The binder covers a patch of β-strands and neighbouring loops on a histidine kinase from Negativicoccus succinicivorans, possibly a single domain of that protein. The strands offer hydrophobic and arginine side chains, while the loops are rich in acidic ones. The binder is a nanobody, numbered sequentially along its chain and not by an antibody scheme.

Target sequence: MAEATKAKALKEYFEANHPGIFQVEEIGDEIHTHVFRSHIQTEGQSLPTALFVDDTIYVMIRVQVATGALKEKNEEQVLTYLNEQNRSYKVFKYFLDEEGNIFLDACVPTTDDDFNPELIRVILDVMVGHLTENYSGLMKKIWA

Starting nanobody: EVQLVESGGGLVQAGGSLRLSCVASGISIRYYRMAWYRQPPGNERDWVATIDGDMTLYADSVKGRFTVSRDNAKNTLYLQMNSLEPEDTATYYCWDLFTNIWGQGTLVTVSS

In silico complex, binder last:
Amino acid sequence: MAEATKAKALKEYFEANHPGIFQVEEIGDEIHTHVFRSHIQTEGQSLPTALFVDDTIYVMIRVQVATGALKEKNEEQVLTYLNEQNRSYKVFKYFLDEEGNIFLDACVPTTDDDFNPELIRVILDVMVGHLTENYSGLMKKIWA
Amino acid sequence: EVQLVESGGGLVQAGGSLRLSCVASGISIRYYRMAWYRQPPGNERDWVATIDGDMTLYADSVKGRFTVSRDNAKNTLYLQMNSLEPEDTATYYCWDLFTNIWGQGTLVTVSS
């Protein structure tokens, strides 16, 4: 079983090409999970962002887009908006949890042999571009 | 605000059992990778167990004795600890991977 092959490759890629953009933590579990932490900046907000890379075939990207988004009167409006976004874009999905958090997730299935760090960067760029264009609209739906 | 609150620690004889609880607020634990860590007196925190969806993982030192689980309806993470040994003495913490939030810890003391 390969040991942290994808995490090492991704760490080397970002250090060589975009140094300092991520703080990387090894959590010490059996699947050698590495967490790449950063923030996406949009509209003066700093959105917590993490990449989860481990020995499974999945690389996860998660952005916390909002907290406290569930109000009694706004749930249908927010869910409708998120559904329209999910229908419009291929690479990522929004979801709203029961505590009122909104996340933007991308899951990249890949084996060690097929792993391409640049693809992860491209997917991140797509997510940043999307948030840059759409964050104000989402906030208007949440806070009306 | 995300909060994790551990409970269920205490004094137990070697060979005994305890169940720890971690009640979460501010996040729905269903959608998060969560873990238990422990910090033995005078030592660093060590990973104990992880739960993420259907995946559960255990440190070698606790395999077969400890079980991590959760009740999504109660937003609560559990650690069932059986066949406890004095070496299991530690403060136990629950932790959420994405938010990097820790609970306050609950002390487990296993006497010989």

All structures and outcomes here are computed, so any change in binding is a prediction that no experiment has measured. Every mutation is in the binder, and each design is compared with the baseline, the best design up to that point.

## A hydroxyl in CDR3

What does p.Phe98Tyr do to the starting nanobody? The design ranks far lower. Binder Phe98 nestles among target Pro48, Ala50, Phe52, Arg62, Gln64 and Phe103. Tyrosine keeps the backbone hydrogen bond to target Arg37, but of that pocket it retains only Phe52 and Arg62. The pocket probably fits phenylalanine too closely to accommodate a hydroxyl.

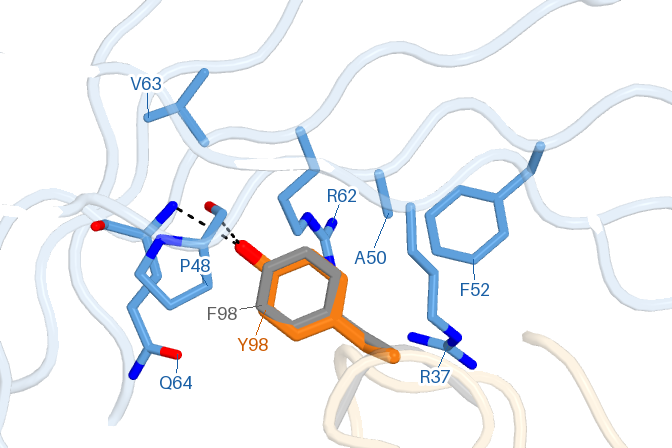
The p.Phe98Tyr mutation, with the old side chain gray, the new one orange, and target residues including Ala50, Phe52 and Arg62 blue. Each close-up shows one of several predicted models, with close polar atoms joined by dashes; a bond that most other predictions lack is treated as absent in the text.

## From ring to amide

How does p.Tyr32Asn, in CDR1, fare? It ranks higher and becomes the baseline. Tyrosine lay against target Phe103, whereas asparagine hydrogen-bonds to target Arg62. Binder Ile27 now reaches Phe103, and binder Ser28 gains a backbone hydrogen bond to target Asp97. The smaller polar side chain seems to let the loop settle while giving the arginine a partner.

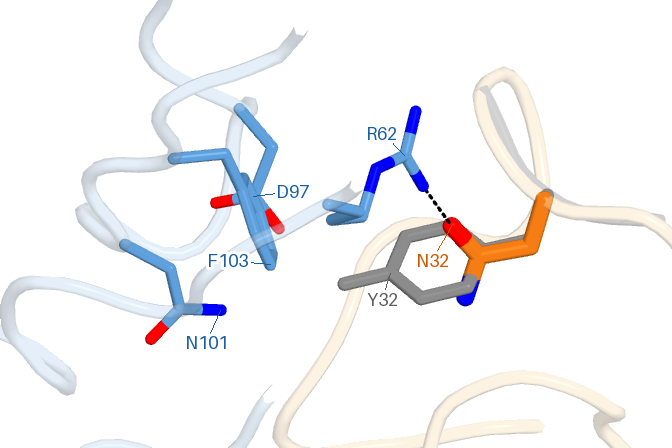
The p.Tyr32Asn mutation beside target Arg62, Asp97, Asn101 and Phe103.

## The neighbouring tyrosine

Does p.Tyr31Phe make a difference? The design ranks about level, and the baseline stays. Phenylalanine preserves the backbone hydrogen bond to target Arg62 and still rests on target Phe95 and Asp97. It gives up the hydrogen bond and packing with target Glu98, so those appear dispensable here.

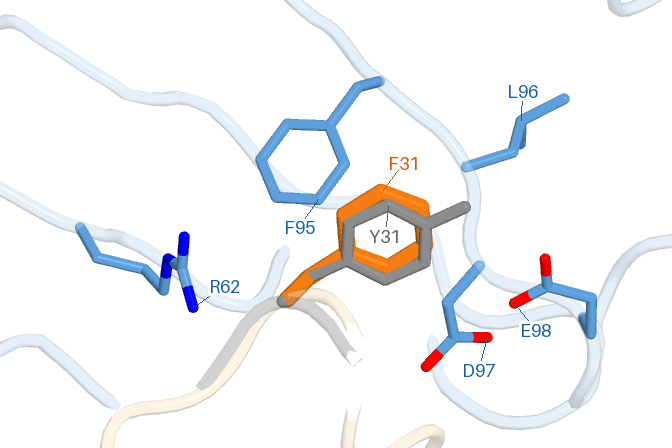
The p.Tyr31Phe mutation near target Arg62, Phe95, Asp97 and Glu98.

## Two leucines

What about p.Ile27Leu/p.Phe98Leu, in CDR1 and CDR3? This pair ranks far lower. Binder Leu27 loses target Phe103 and only grazes the nearby loop. Binder Leu98 still meets target Phe52, Arg62 and Phe103, but misses Pro48, Ala50 and Gln64. An underfilled pocket is a likely cause, although either mutation could contribute.

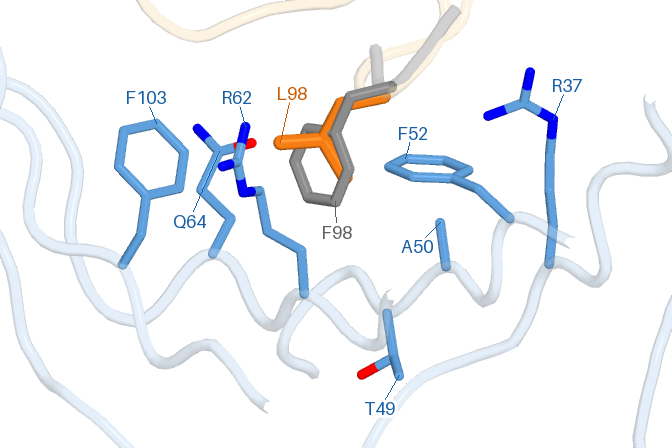
The p.Phe98Leu mutation among target Ala50, Phe52, Arg62, Gln64 and Phe103.

## Across the three CDRs

Where does p.Tyr31Arg/p.Tyr58Leu/p.Asn100Arg land? Far lower than the baseline, with no reliable model of the complex. Before, binder Tyr31 rested on target Phe95, Tyr58 skimmed target Glu30, and Asn100 lay against target Arg37. Losing the ring and placing one arginine beside another are both plausible problems, but there are no new contacts to decide between them.

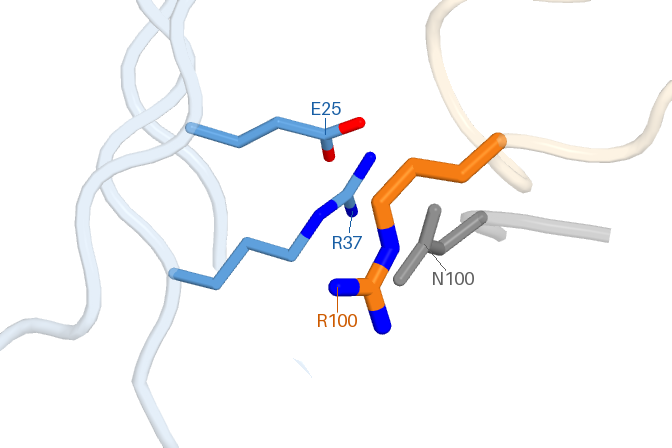
The p.Asn100Arg mutation with target Glu25 and Arg37.

## Aromatics in CDR1

What follows from p.Ser28Tyr/p.Arg30Phe? The design ranks far lower, and its placement on the target is uncertain. In the baseline, binder Ser28 hydrogen-bonds to target Asp97 and Glu98, and binder Arg30 forms a salt bridge with Glu98. Bulky rings presumably suit this acidic loop poorly, though their separate effects are unknown.

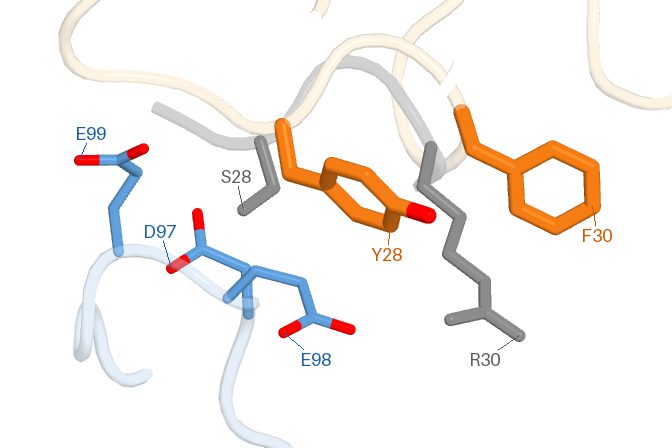
The p.Ser28Tyr/p.Arg30Phe mutations by target Asp97, Glu98 and Glu99.

## Proline and phenylalanine

How does CDR1 respond to p.Gly26Pro/p.Tyr31Phe? The result ranks far lower. Binder Pro26 keeps the backbone hydrogen bond to target Asn101, and Phe31 behaves as before, but binder Ile27 comes away from target Phe103. Since p.Tyr31Phe alone is neutral on this baseline, suspicion falls on proline, whose rigid backbone may distort the loop.

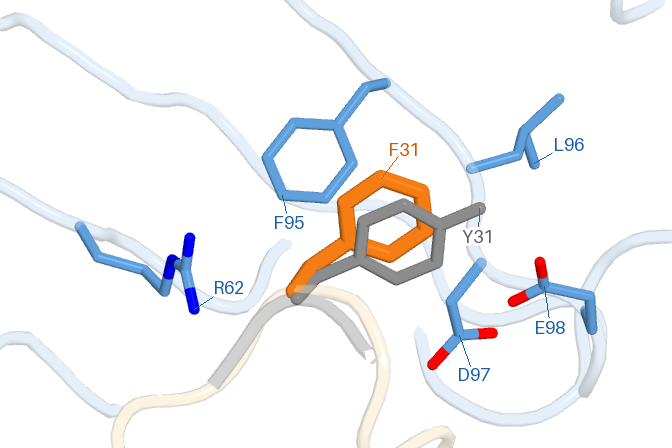
The p.Tyr31Phe mutation with target Arg62, Phe95, Asp97 and Glu98.

## Aliphatic swaps

And p.Tyr58Leu/p.Leu97Ile, in CDR2 and CDR3? The design ranks higher, and both mutations carry forward. Binder position 58 only brushes target Glu30, before and after. Binder Ile97 keeps the backbone hydrogen bond to target Arg37 and the contact with Phe52, but lets go of target Ile27 and Val35. Binder Arg33 now leans on Phe52 too. Repacking there may help, though neither mutation is tested alone.

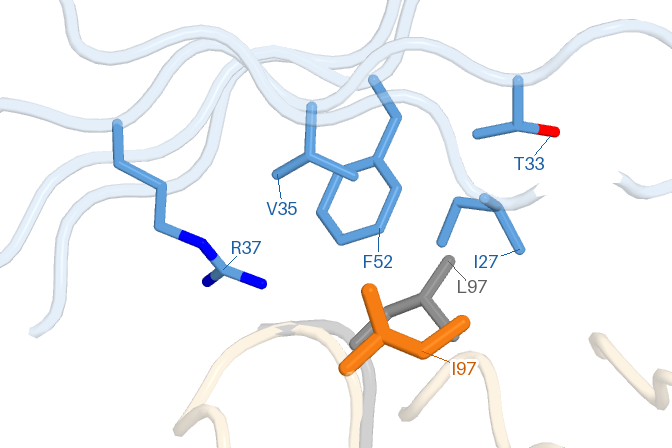
The p.Leu97Ile mutation near target Ile27, Val35, Arg37 and Phe52.

## Two lysines and an amide

What happens with p.Ser28Lys/p.Arg33Lys/p.Leu57Asn? It ranks lower. Binder Lys28 lies along target Asp97, Glu98 and Glu99 without serine's hydrogen bonds, while Lys33 reproduces arginine's contacts with target Thr33, Phe52 and Asp54. Binder Asn57 and Met55 both loosen from target Ile31, and binder Asn32 loses target Arg62. A new backbone hydrogen bond from binder Asp60 to target Glu30 apparently cannot offset these scattered losses.

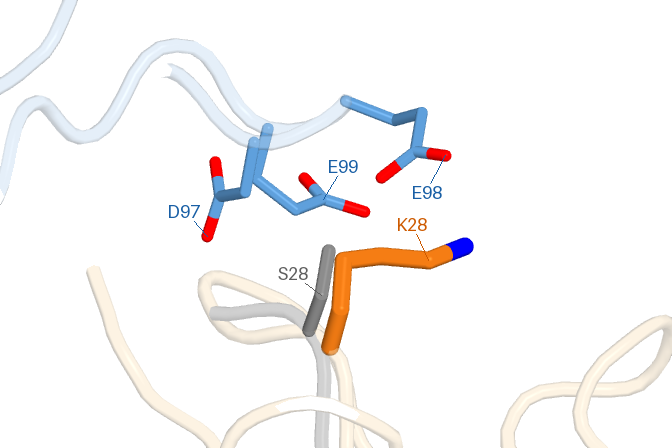
The p.Ser28Lys mutation beside target Asp97, Glu98 and Glu99.

## Three changes in one loop

Where does p.Ile27Phe/p.Ser28Asn/p.Tyr31Ile fall? The design ranks far lower. Binder position 27 has only glancing contacts, both in this baseline and as phenylalanine. Binder Asn28 keeps a hydrogen bond to target Glu98 but loses those involving backbone atoms. Binder Ile31 retains target Phe95 and trades Asp97 and Glu98 for Phe103, while binder Arg33 leaves target Phe52. A looser hold on the acidic loop may explain the drop.

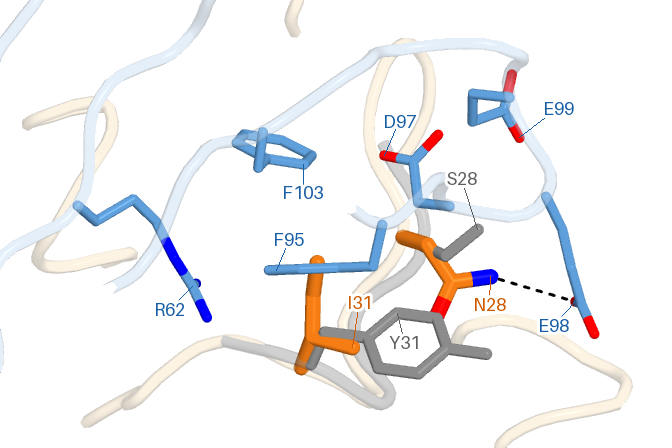
The p.Tyr31Ile/p.Ser28Asn mutations near target Phe95, Asp97, Glu98 and Phe103.

## Conservative substitutions

What comes of p.Tyr31Phe/p.Asn32Gln/p.Thr99Ser? It ranks higher, making this the new baseline. Binder Phe31 again gives up target Glu98, Gln32 maintains the hydrogen bond to target Arg62, and position 99 in CDR3 has no lasting target contact either way. Binder Leu57 adds a contact with target Glu30. These small differences do not clearly explain the gain or single out one mutation.

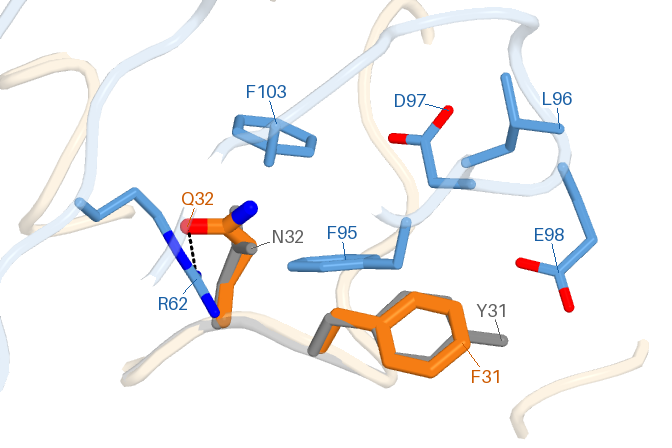
The p.Tyr31Phe/p.Asn32Gln mutations with target Arg62, Phe95, Asp97 and Phe103.

## Smaller side chains

How does p.Ile27Val/p.Arg33Leu/p.Phe98Thr compare? It ranks far lower and yields no trustworthy binding arrangement. In this baseline, binder Ile27 touches target Phe103, Arg33 bonds to target Thr33 and Asp54, and Phe98 fills its pocket. Leucine cannot form the salt bridge, and threonine is much smaller than the ring, so several supports probably fail together.

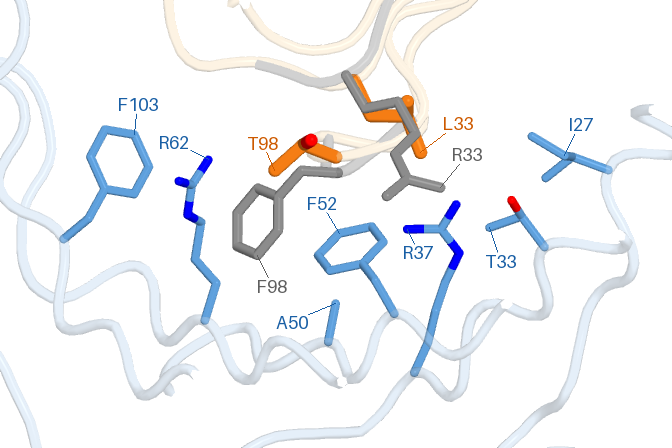
The p.Phe98Thr/p.Arg33Leu mutations near target Thr33, Ala50, Phe52 and Phe103.

## An acid at position 26

What is the effect of p.Gly26Asp? The ranking is essentially unchanged, and glycine stays. Binder Gly26 makes backbone hydrogen bonds to target Glu99 and Asn101. Aspartate keeps the Asn101 bond but brings a like charge near Glu99, and binder Leu57 slips off target Glu30. The position evidently has room for a side chain, even an acidic one.

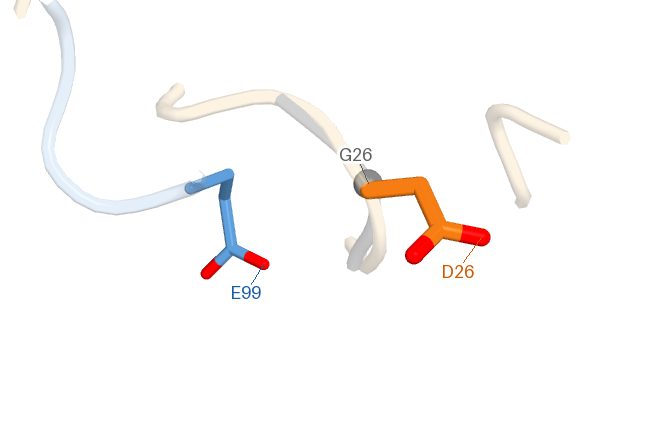
The p.Gly26Asp mutation next to target Glu99.

## Adding opposite charges

What about p.Gly26Arg/p.Leu57Ile/p.Asn100Asp? This design ranks about the same and is not adopted. Binder Arg26 preserves glycine's backbone bonds, and Ile57 holds target Ile31 but not Glu30. Binder Asp100 adds a salt bridge with target Arg37 while approaching target Glu25, so attraction and repulsion may cancel.

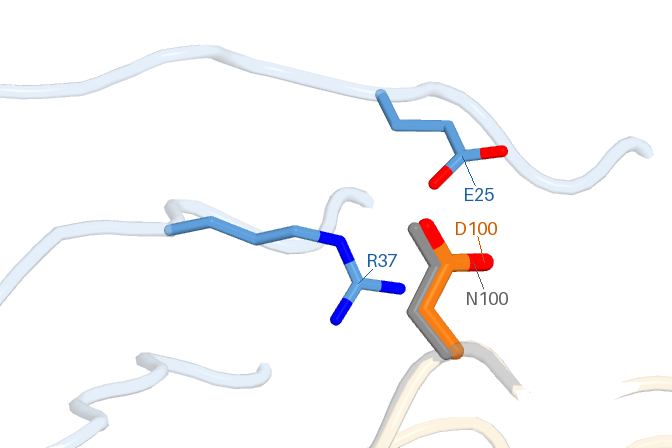
The p.Asn100Asp mutation with target Glu25 and Arg37.

## Changes in CDR1 and CDR3

How does p.Ile27Asn/p.Ser28Tyr/p.Trp95His fare? Lower is where it ranks. Binder Asn27 loses target Phe103, Tyr28 touches target Asp97 and Glu98 without serine's hydrogen bonds, and binder Arg30 loses its salt bridge. Binder Trp95 covered target Glu25 and Ile27, but histidine hardly reaches Glu25. Despite small gains elsewhere, lost hydrophobic and polar contacts may both count against it.

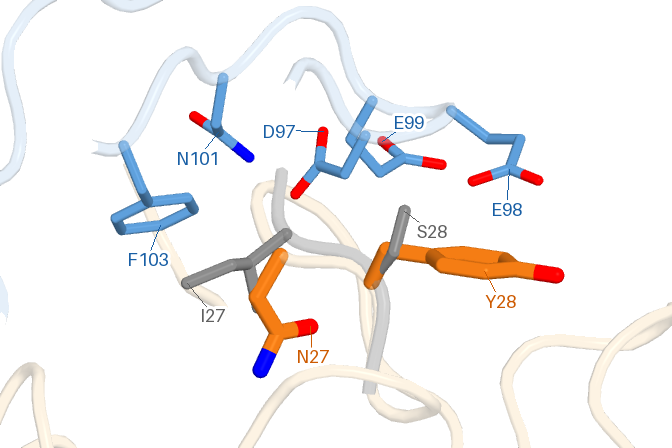
The p.Ser28Tyr/p.Ile27Asn mutations by target Asp97, Glu98, Asn101 and Phe103.

## Trimming CDR2

Does p.Met55Ala matter? The design ranks on a par with the baseline, which is kept. Methionine rests on target Ile31, and alanine makes no consistent contact. Nearby, binder Lys63 loses its salt bridge to target Glu30, Trp47 and Leu57 shed some packing, and Asp60 gains a backbone hydrogen bond to Glu30. This edge of the interface seems able to rearrange at little cost.

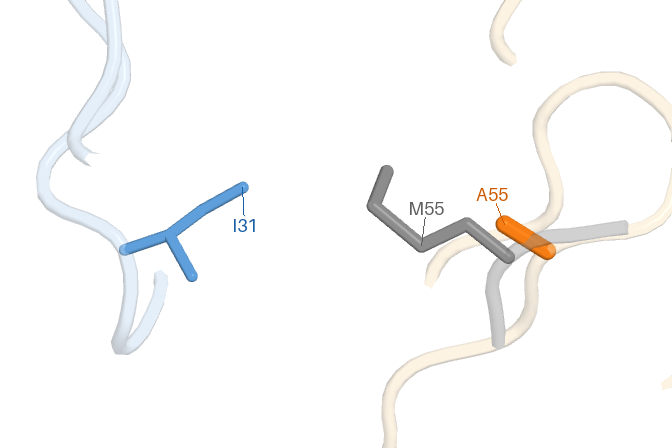
The p.Met55Ala mutation beside target Ile31.

## One methylene at a time

What results from p.Ile27Val/p.Ile97Leu/p.Asn100Gln? The combination ranks lower. Binder Val27 falls short of target Phe103, while Gln100 lies against target Arg37 as asparagine did. Binder Leu97 regains target Ile27, but binder Arg33 loses target Phe52, reversing the earlier repacking. This fits a preference for isoleucine at binder positions 27 and 97 without isolating either.

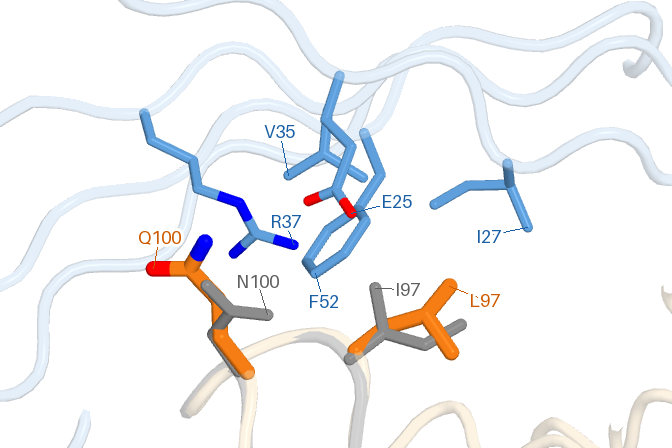
The p.Ile97Leu/p.Asn100Gln mutations near target Ile27, Val35, Arg37 and Phe52.

## What this target wants

The best design overall carries p.Tyr31Phe/p.Tyr32Gln/p.Tyr58Leu/p.Leu97Ile/p.Thr99Ser. It ranks far higher than the starting nanobody, and its interface is modelled with confidence.

Final nanobody: EVQLVESGGGLVQAGGSLRLSCVASGISIRFQRMAWYRQPPGNERDWVATIDGDMTLLADSVKGRFTVSRDNAKNTLYLQMNSLEPEDTATYYCWDIFSNIWGQGTLVTVSS

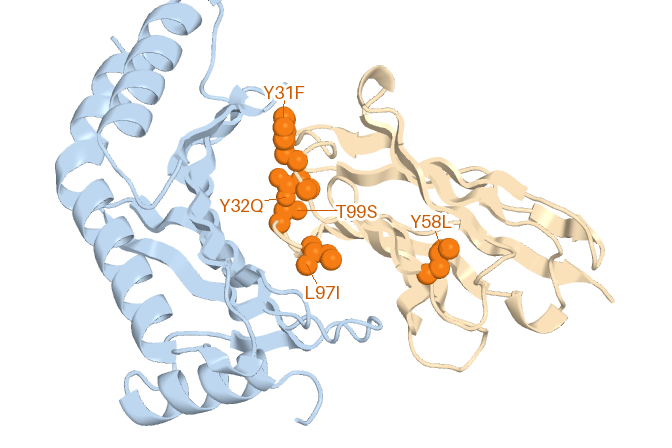
The final complex, with the target pale blue, the binder pale orange and side chains that differ from the start as orange spheres.

On the strands, the predictions favor phenylalanine at binder position 98, filling the pocket around target Ala50, Phe52 and Phe103. They favor an amide at binder 32 for target Arg62 and an aromatic ring at binder 31 for target Phe95. More tentatively, they favor isoleucine at binder 27 and 97, and tryptophan at 95.

At the loops, they favor a small hydrogen-bonding serine at binder 28 and arginine at 30 facing target Glu98, with a positive side chain at binder 33 for target Asp54. Binder positions 26 and 55 allow some freedom, and an added salt bridge need not improve predicted binding. The changes to avoid are proline at binder 26, larger residues at 28, and replacements for Phe98, even one as similar as tyrosine.